A leucine on a helix of the target, a PIN domain-containing protein from Pseudomonadota, marks the spot where CDR1 and CDR2 of the starting nanobody meet. The wider site mixes hydrophobic side chains with polar and charged ones. All structures and binding outcomes here are computed, and none comes from an assay.

Target sequence: MRVILDTNILLSGLLSPCGLPARLIDAWLDRRFVLVSHPIQIDEFRTVSRRDKIRNLVRPSEAGRLVNQIAALAEMPSRLPQVQRSRDPRDDFLLALCEAGSADRLVTGDKDDLLSLRHHGASRIVTAATFAKEIDL

Starting nanobody: QVQLAETGGGLVQPGGARTLSCAASESDFDIVAMGWYRQAPGKPRELVAEISGRDIIKYGDSLKGRFTISRDNAANTVNLQMNNLAPEDTALYYCNAAELKGTDLEEYWGQGTQVTVSS

Predicted complex (target, then binder):
């Protein structure tokens, strides 16, 4: 199964080690699914993890370790198609990644605009709780 | 909406000790930090202590190592042990929690519990 974890899921997993997002990251590292990502997502993650309020809640070494694991282990499609479907242009990148990476799932937290689409092509758009249940986590 | 329930305030003599406790209600999102702030009359609200889900602790500059924060993740509870209290510690103490929504933090505040150190 090929899965995109939205940046908010990655950040939540970093900040809260006992939550479902952290358990999804661990399931990925245990090879329970293939993570699809892209350098654009890594840059977004670095930016949000360095915000003043957030950077004080996690060690820089822990954020850097997650980035290095994604860069080394995730599938990274090289070319993204043009997608203009979401009301939030930042989400269009994730939909383009669904196409380029042939994702089965796009997992996101609380993005109502993204979740309301229900799917993008063959990719289902789901919450962390829904996906965790699907993989019997 | 995270709800914060504070206990442990009251009157204490100088040199005494007191433990404040705060429990957070269940939330659909993760609480990634909890802590304590205080506000003395005529002064701005100041950080007392904060603890993250990664056990990163930050104390306010004025506490001189007299206060200790700890948390119980299973109960979503944070405790502040205050030792060697002085009249300067008299303040309204507020519980604070930070919840991650998307990539932004939302903060919640308790009603405050009064600690009064009288000579």
């Amino acid at each position: 199964m090929r899965v995109i974890l939205d940046t908010n899921i990655l950040l939540s997993g970093l900040l809260s080690p006992c939550g479902l997002p952290a358990r999804l990251i661990d399931a990925w590292l245990d090879r329970r699914f293939v993570l699809v990502s892209h350098p654009i997502q890594i840059d977004e993650f670095r930016t949000v993890s360095r915000r003043d309020k957030i950077r004080n809640l996690v060690r820089p070494s822990e954020a850097g370790r997650l980035v290095n694991q994604i860069a080394a282990l995730a599938e990274m499609p090289s070319r993204l198609p043009q997608v203009q479907r979401s009301r939030d242009p930042r989400d269009d990148f994730l939909l383009a990644l669904c196409e380029a990476g042939s994702a089965d799932r796009l997992v996101t937290g609380d993005k109502d605009d993204l979740l309301s689409l229900r799917h993008h092509g063959a990719s289902r758009i789901v919450t962390a709780a829904t996906f965790a249940k699907e993989i019997d986590l | 909406q995270v709800q914060l329930a504070e206990t442990g305030g009251g009157l204490v003599q100088p040199g005494g000790a007191r433990t404040l406790s705060c429990a957070a209600s269940e939330s659909d999102f993760d609480i990634v930090a909890m802590g304590w702030y205080r506000q003395a009359p005529g002064k701005p609200r100041e950080l007392v202590a904060e603890i993250s889900g990664r056990d990163i602790i930050k104390y306010g500059d004025s506490l001189k190592g007299r206060f200790t924060i700890s948390r119980d993740n299973a109960a979503n509870t944070v405790n502040l042990q205050m030792n060697n209290l002085a009249p300067e510690d008299t303040a309204l103490y507020y519980c604070n929690a930070a919840e991650l929504k998307g990539t932004d933090l939302e903060e919640y505040w308790g009603q405050g519990t009064q600690v009064t150190v009288s000579s």

Numbering is sequential along each chain and follows no antibody scheme. The leucine is target Leu57, contacted by binder Val32, Ala33 and Ser52. In CDR2, binder Arg54 forms a salt bridge with target Glu62. In CDR3, binder Leu100, Thr103 and Leu105 rest against the target's helices, while Asp104 pairs with target Arg51. Each candidate is made from the best design so far, the incumbent, and judged against it. All mutations are in the binder.

## Candidate 1: K101N

In the K101N variant, the predicted interaction with the target is greatly weakened. Lys101 in CDR3 has no lasting contact with the target, yet with asparagine there the nanobody cannot be placed reliably. The contacts do not explain the loss, and the starting design stays.

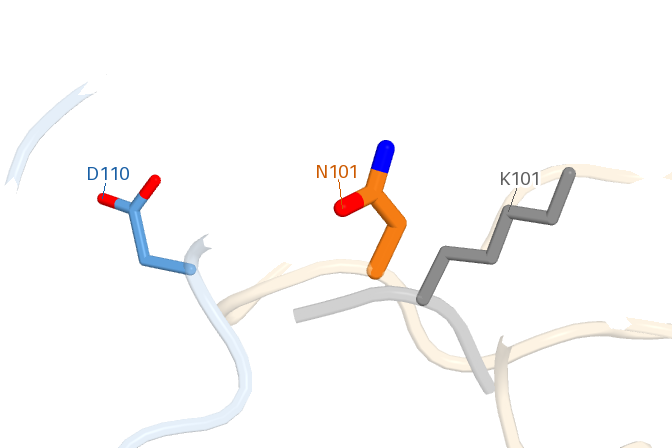
K101N near target Asp110, with the old side chain in gray, the new one in orange and target residues in blue. Here and below, any dashes link polar atoms that lie close in one sampled model; the discussion ignores those that don't recur across predictions.

## Candidate 2: S52Y/D104Y

S52Y/D104Y appears detrimental to predicted binding and is dropped. Binder Ser52 lies against target Leu57 and hydrogen-bonds to its backbone, while Asp104 pairs with target Arg51. The variant has no dependable pose. Tyrosine may crowd the first site and cannot supply the charge at the second, but the two effects are not separated.

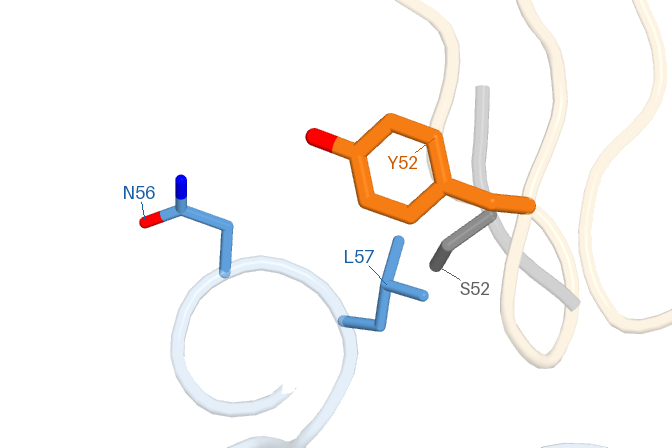
S52Y beside target Asn56 and Leu57.

## Candidate 3: R54M/G102A/D104E

Consider R54M/G102A/D104E, which tends to worsen modelled binding and leaves the pose uncertain. Binder Arg54 hydrogen-bonds to the backbone of target Leu14 and pairs with Glu62, and a methionine side chain can do neither. That is a plausible cost, although the added methyl at 102 or the longer acid at 104 could also contribute. The incumbent stands.

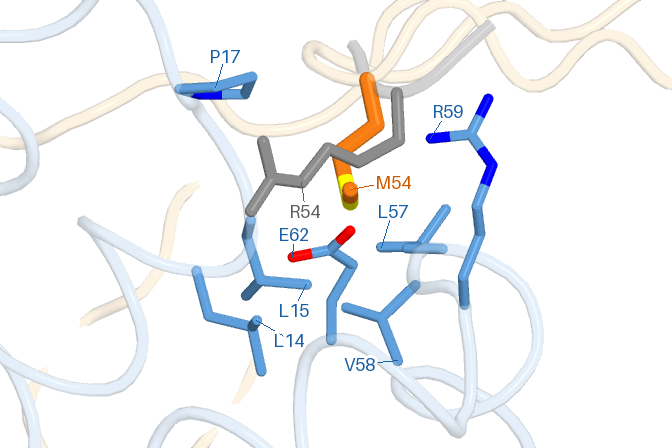
R54M among target Leu14, Pro17, Val58 and Glu62.

## Candidate 4: G53Y/R54Y/T103I

The predicted affinity conferred by G53Y/R54Y/T103I trails far behind that of the incumbent. Binder Gly53 only grazes target Leu15 and Pro17, and Thr103 sits against target Asn8, Leu11 and Val48. No trustworthy complex emerges for the variant. Adjacent tyrosines may overfill the space around CDR2 while giving up arginine's salt bridge, but no single mutation can be blamed, and none is kept.

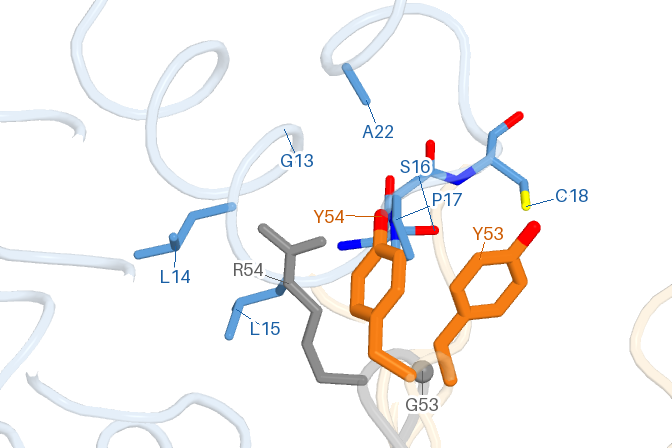
R54Y and G53Y, laid onto the incumbent's pose, near target Leu14, Leu15, Ser16 and Pro17.

## Candidate 5: G102A

Per the calculations, G102A appears to compromise binding, so glycine stays. Binder Gly102 brushes target Asn8, and the alanine variant finds no convincing placement. One possible reading is that alanine sacrifices glycine's backbone freedom without reaching any partner that would repay the cost.

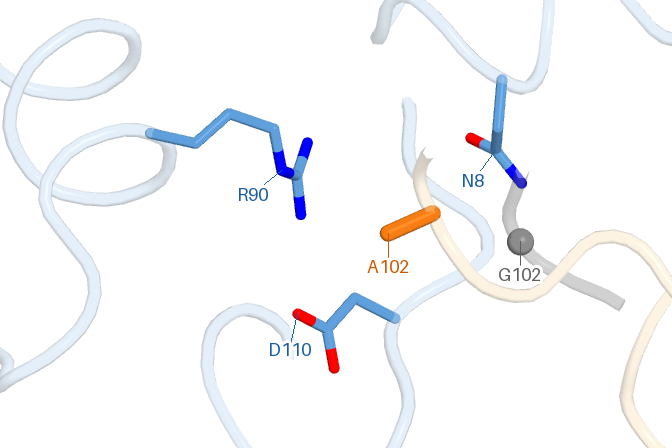
G102A with target Asn8, Arg90 and Asp110.

## Candidate 6: G53A/R54W/E99Q

In the G53A/R54W/E99Q variant, the computed interaction with the target is strengthened. Binder Trp54 keeps the hydrogen bond to the backbone of target Leu14, still lies against Pro17 and Glu62, and adds Val58. Its broad indole ring, which carries an NH donor, may compensate for the lost salt bridge.

Binder Ala53 only skims target Leu15, Ser16 and Pro17, position 99 makes no persistent contact before or after, and Ala33 eases away from target Leu57. The contacts point toward tryptophan without isolating its effect. All three mutations pass into the new incumbent.

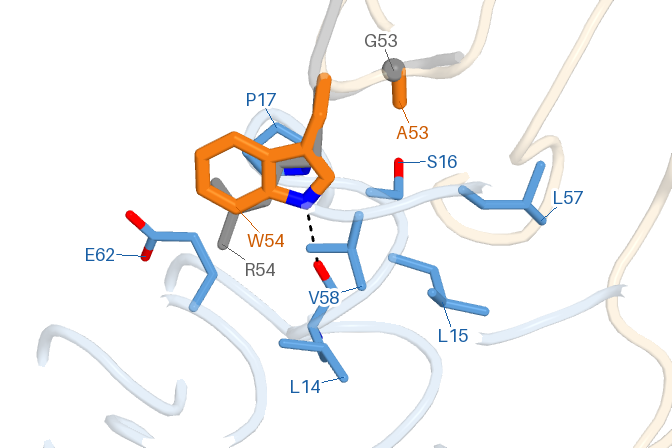
R54W and G53A against target Leu14, Ser16, Pro17, Val58 and Glu62.

## Candidate 7: I31T/A33E/L105K

I31T/A33E/L105K appears severely detrimental to predicted binding and is discarded. Binder Ile31 and Ala33 lightly touch target Ser16 and Leu57, respectively, while Leu105 nestles against target Lys53, Ile54 and Leu57. The variant's pose is unresolved. The mutations probably bring charges too close to a hydrophobic patch, and the new lysine may also be repelled by target Lys53.

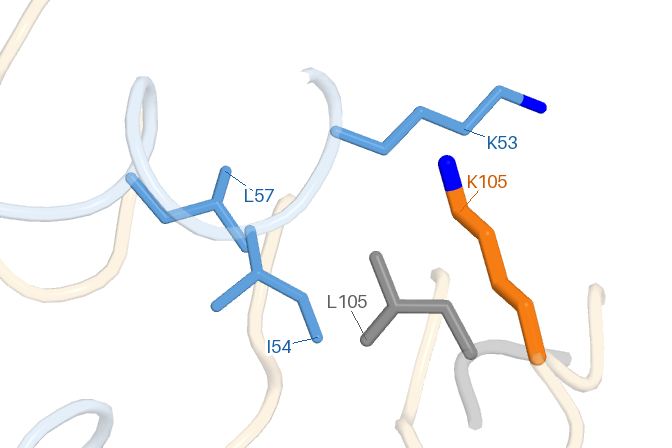
L105K, laid onto the incumbent's pose, beside target Lys53, Ile54 and Leu57.

## Candidate 8: W54F

Consider W54F, which tends to worsen modelled binding sharply. Phenylalanine remains aromatic, but it is smaller than tryptophan and cannot donate the hydrogen bond to the backbone of target Leu14. No reliable pose is found. Since arginine and tryptophan both make that bond, a well-placed donor on a large side chain seems to matter here. Trp54 is retained.

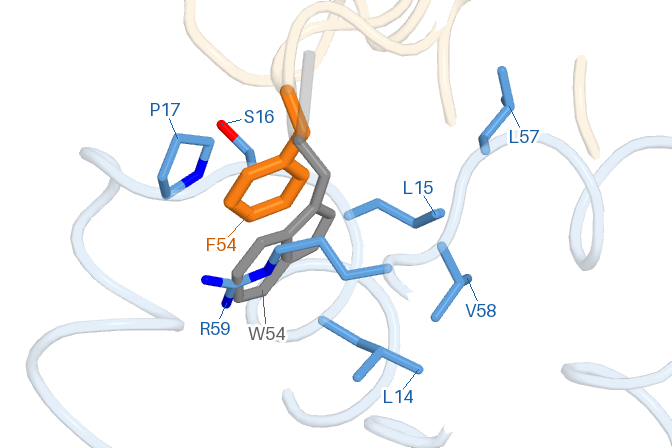
W54F near target Leu14, Pro17 and Val58.

## Candidate 9: T103L

The predicted affinity conferred by T103L exceeds that of the incumbent. Binder Thr103 contacts target Leu11 and Val48 and makes a backbone hydrogen bond to Arg51. Leucine preserves these and also reaches target Thr7, Asn8 and Glu44. The gain belongs to this mutation alone, probably because the larger nonpolar side chain fills the space between the helices more completely. T103L is carried forward.

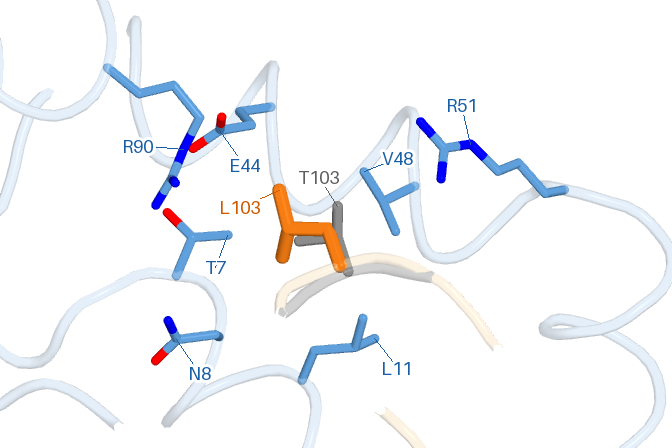
T103L among target Thr7, Asn8, Leu11, Glu44, Val48 and Arg51.

## Candidate 10: S52R/L105I

Per the calculations, S52R/L105I appears to compromise binding badly. Binder Ile105 touches the same residues as leucine did. Arg52 still contacts target Leu57, but its hydrogen bond goes to the backbone of Asn56 instead. Meanwhile binder Val32 loses target Leu57, and binder Ile56 loses target Val58 and Arg59. The long arginine may be displacing its neighbors, though isoleucine could share the blame. Neither is kept.

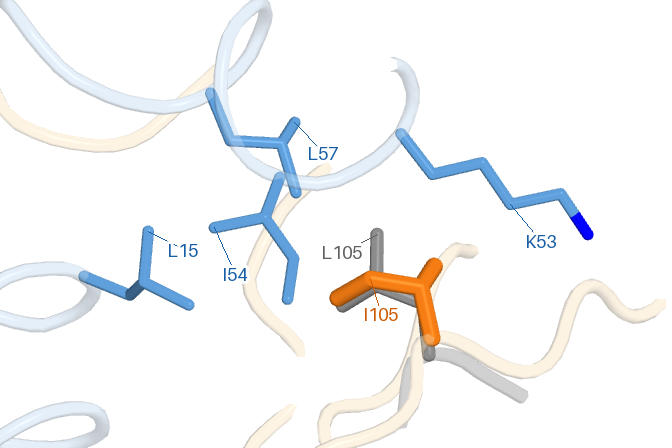
L105I with target Leu15, Lys53, Ile54 and Leu57.

## Candidate 11: F29I

In the F29I variant, the predicted interaction with the target is roughly preserved. Phe29 in CDR1 makes only glancing contact with target Asp110, and isoleucine makes no consistent contact at all. Little seems to depend on the ring in this design, but with no gain, the incumbent keeps it.

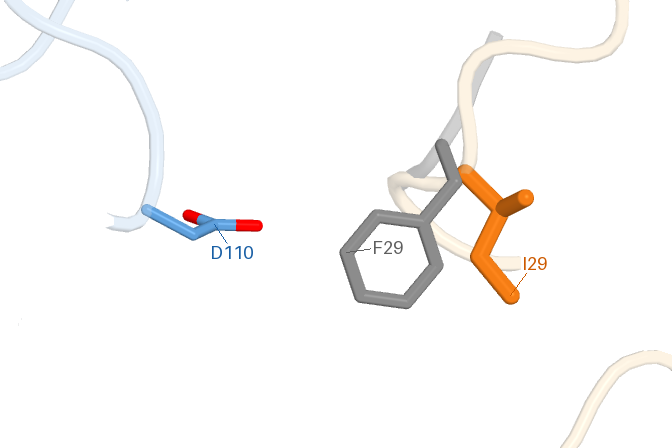
F29I near target Asp110.

## Candidate 12: G102K/D104E

G102K/D104E appears beneficial to predicted binding. Where glycine hardly met the target, binder Lys102 makes a backbone hydrogen bond to target Asn8 and salt bridges with Asp110 and Asp113. Unlike alanine, lysine has the length and charge to engage this acidic loop, which may explain the contrast. Binder Glu104 maintains the pairing with target Arg51.

Elsewhere, binder Asp28 gains a salt bridge with target Lys111, and binder Phe29 and Ala53 settle against target Gly109 and Ser16, respectively. In exchange, binder Asp30 loses its hydrogen bond to target Ser12, and Leu100 leaves target Ser12 and Leu15. The two mutations share the credit and enter the incumbent together.

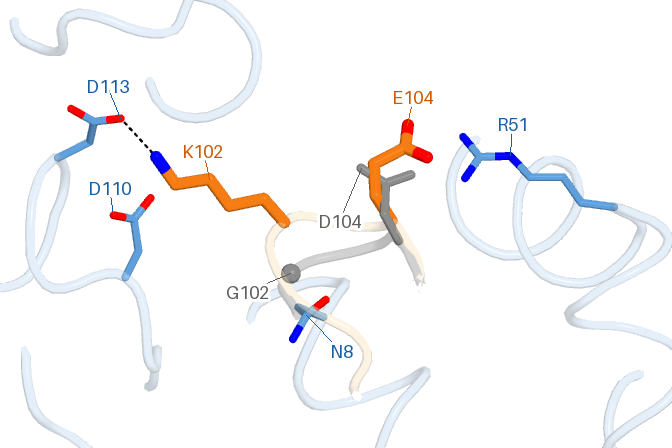
G102K and D104E with target Asn8, Arg51, Asp110 and Asp113.

## Candidate 13: D30G/W54R/E104D

Consider D30G/W54R/E104D, which tends to leave modelled binding about where it is. Binder Arg54 keeps the bond to target Leu14, restores the Glu62 salt bridge and adds a backbone hydrogen bond to Arg59. Binder Gly30 has less contact with target Ser16 than aspartate had, but its neighbor Ile31 gains a backbone hydrogen bond there.

Against this, binder positions 28, 102 and 104 all lose their salt bridges. Gains and losses apparently cancel, so those bridges are not indispensable in every setting. The incumbent remains.

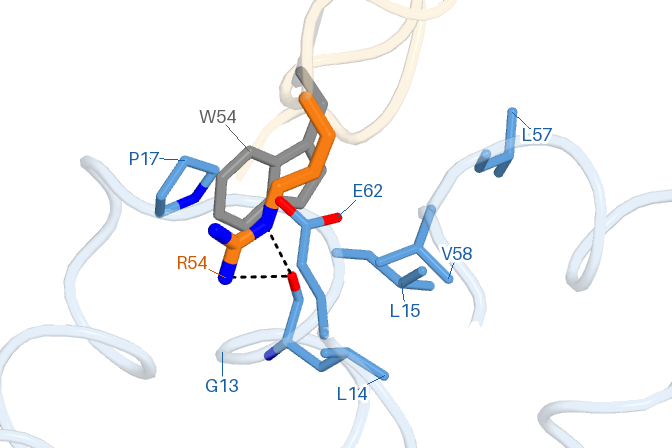
W54R among target Leu14, Pro17, Val58 and Glu62.

## Candidate 14: K101Y/K102G/L103T

The predicted affinity conferred by K101Y/K102G/L103T falls far short of the incumbent's. Binder Gly102 cannot reach the acidic loop, and Thr103 gives up target Thr7, Asn8 and Glu44. Binder Leu100 returns to target Ser12 and Leu15 at the expense of Asn8, while Tyr101 merely grazes target Lys111. Undoing two adopted mutations probably loosens CDR3 around Asn8, although the tyrosine may add its own cost. The candidate is set aside.

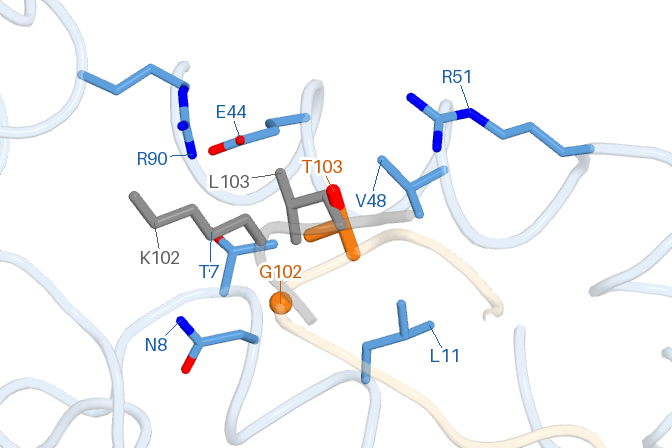
L103T and K102G near target Thr7, Asn8, Leu11, Glu44 and Val48.

## Candidate 15: A53K/K101L/K102Q

Per the calculations, A53K/K101L/K102Q appears to compromise binding heavily and is not adopted. Binder positions 53 and 101 keep their previous contacts, and Leu103 gains target Arg90. Neutral Gln102 retains the backbone bond to target Asn8 but forms no salt bridges, and binder Asp28 parts from target Lys111. Lost charge pairing is a plausible contributor, here without the new hydrogen bonds that may have offset it in candidate 13.

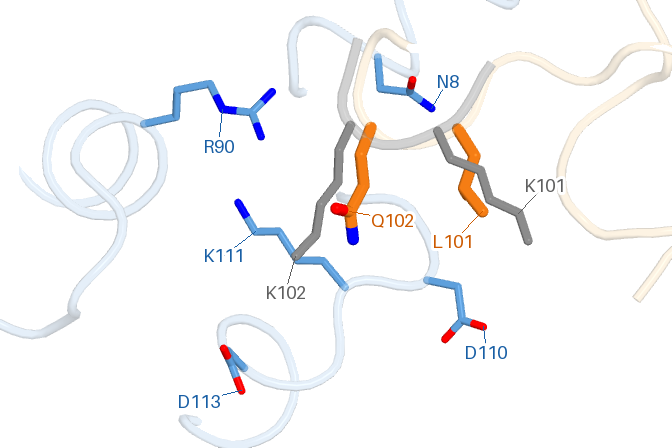
K102Q and K101L with target Asn8, Arg90, Asp110, Lys111 and Asp113.

## Candidate 16: V32F/E104K

In the V32F/E104K variant, the computed interaction with the target is much weaker, and no credible pose emerges. Binder Val32 fits against target Leu15 and Leu57, where phenylalanine may be too bulky. Lysine at 104 replaces the acidic partner of target Arg51 with a like charge. Either could disrupt the interface, and both are dropped.

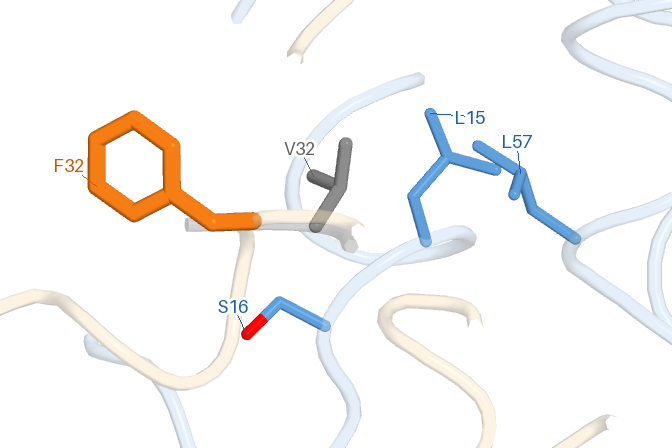
V32F, laid onto the incumbent's pose, beside target Leu15, Ser16 and Leu57.

## Candidate 17: D30E/K101T

D30E/K101T appears detrimental to predicted binding. Binder Glu30 adds a hydrogen bond to target Ser16 and extends to Ser12 and Pro21, while Thr101, like lysine, scarcely meets target Asn8. Binder Phe29 gains contact with that asparagine, but Leu100 and Leu103 stop resting on it, and Leu103 loses its backbone bond there. The CDR1 gains seem not to repay the CDR3 losses, and the incumbent holds.

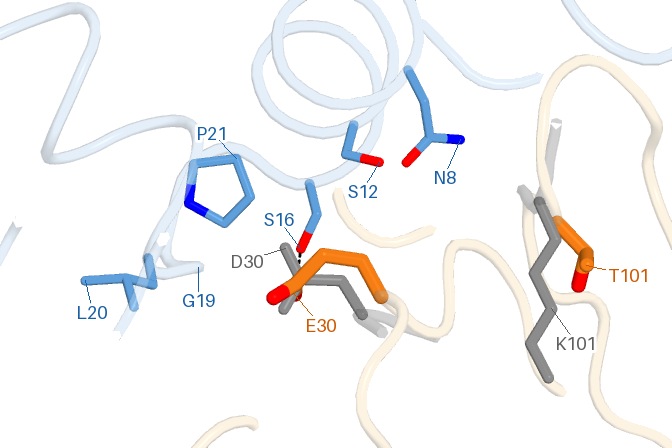
D30E and K101T near target Asn8, Ser12, Ser16 and Pro21.

## What the target wants

The best design is candidate 12, which carries G53A/R54W/E99Q/G102K/T103L/D104E. It has a confidently modelled interface and is predicted to bind far better than the starting nanobody.

Final sequence: QVQLAETGGGLVQPGGARTLSCAASESDFDIVAMGWYRQAPGKPRELVAEISAWDIIKYGDSLKGRFTISRDNAANTVNLQMNNLAPEDTALYYCNAAQLKKLELEEYWGQGTQVTVSS

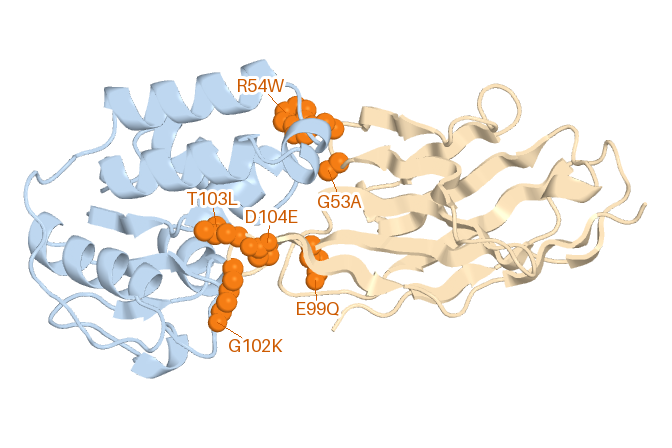
The final complex, with the target in pale blue, the binder in pale orange and side chains that differ from the start as orange spheres.

In CDR2, the predictions favor a large side chain at 54 that can donate a hydrogen bond to the backbone of target Leu14 while covering Pro17 and Val58. Tryptophan does this, and arginine is a workable alternative. Around target Leu57, they favor keeping a small serine at binder position 52, a compact valine at 32 and a hydrophobic leucine at 105.

In CDR3, the clearest preference is leucine at 103, which joins Leu100 and Lys102 in holding target Asn8. The predictions also favor lysine at 102, facing target Asp110 and Asp113, together with glutamate at 104, facing target Arg51.

They disfavor phenylalanine at 54, alanine at 102 and asparagine at 101, each tested alone. Combined mutations suggest avoiding bulk at 32, 52 and 53, new charges beside target Leu57, and loss of the acid at 104. Lys101 is best left alone: despite its minimal contact with the target, every candidate that replaces it is predicted to bind less well.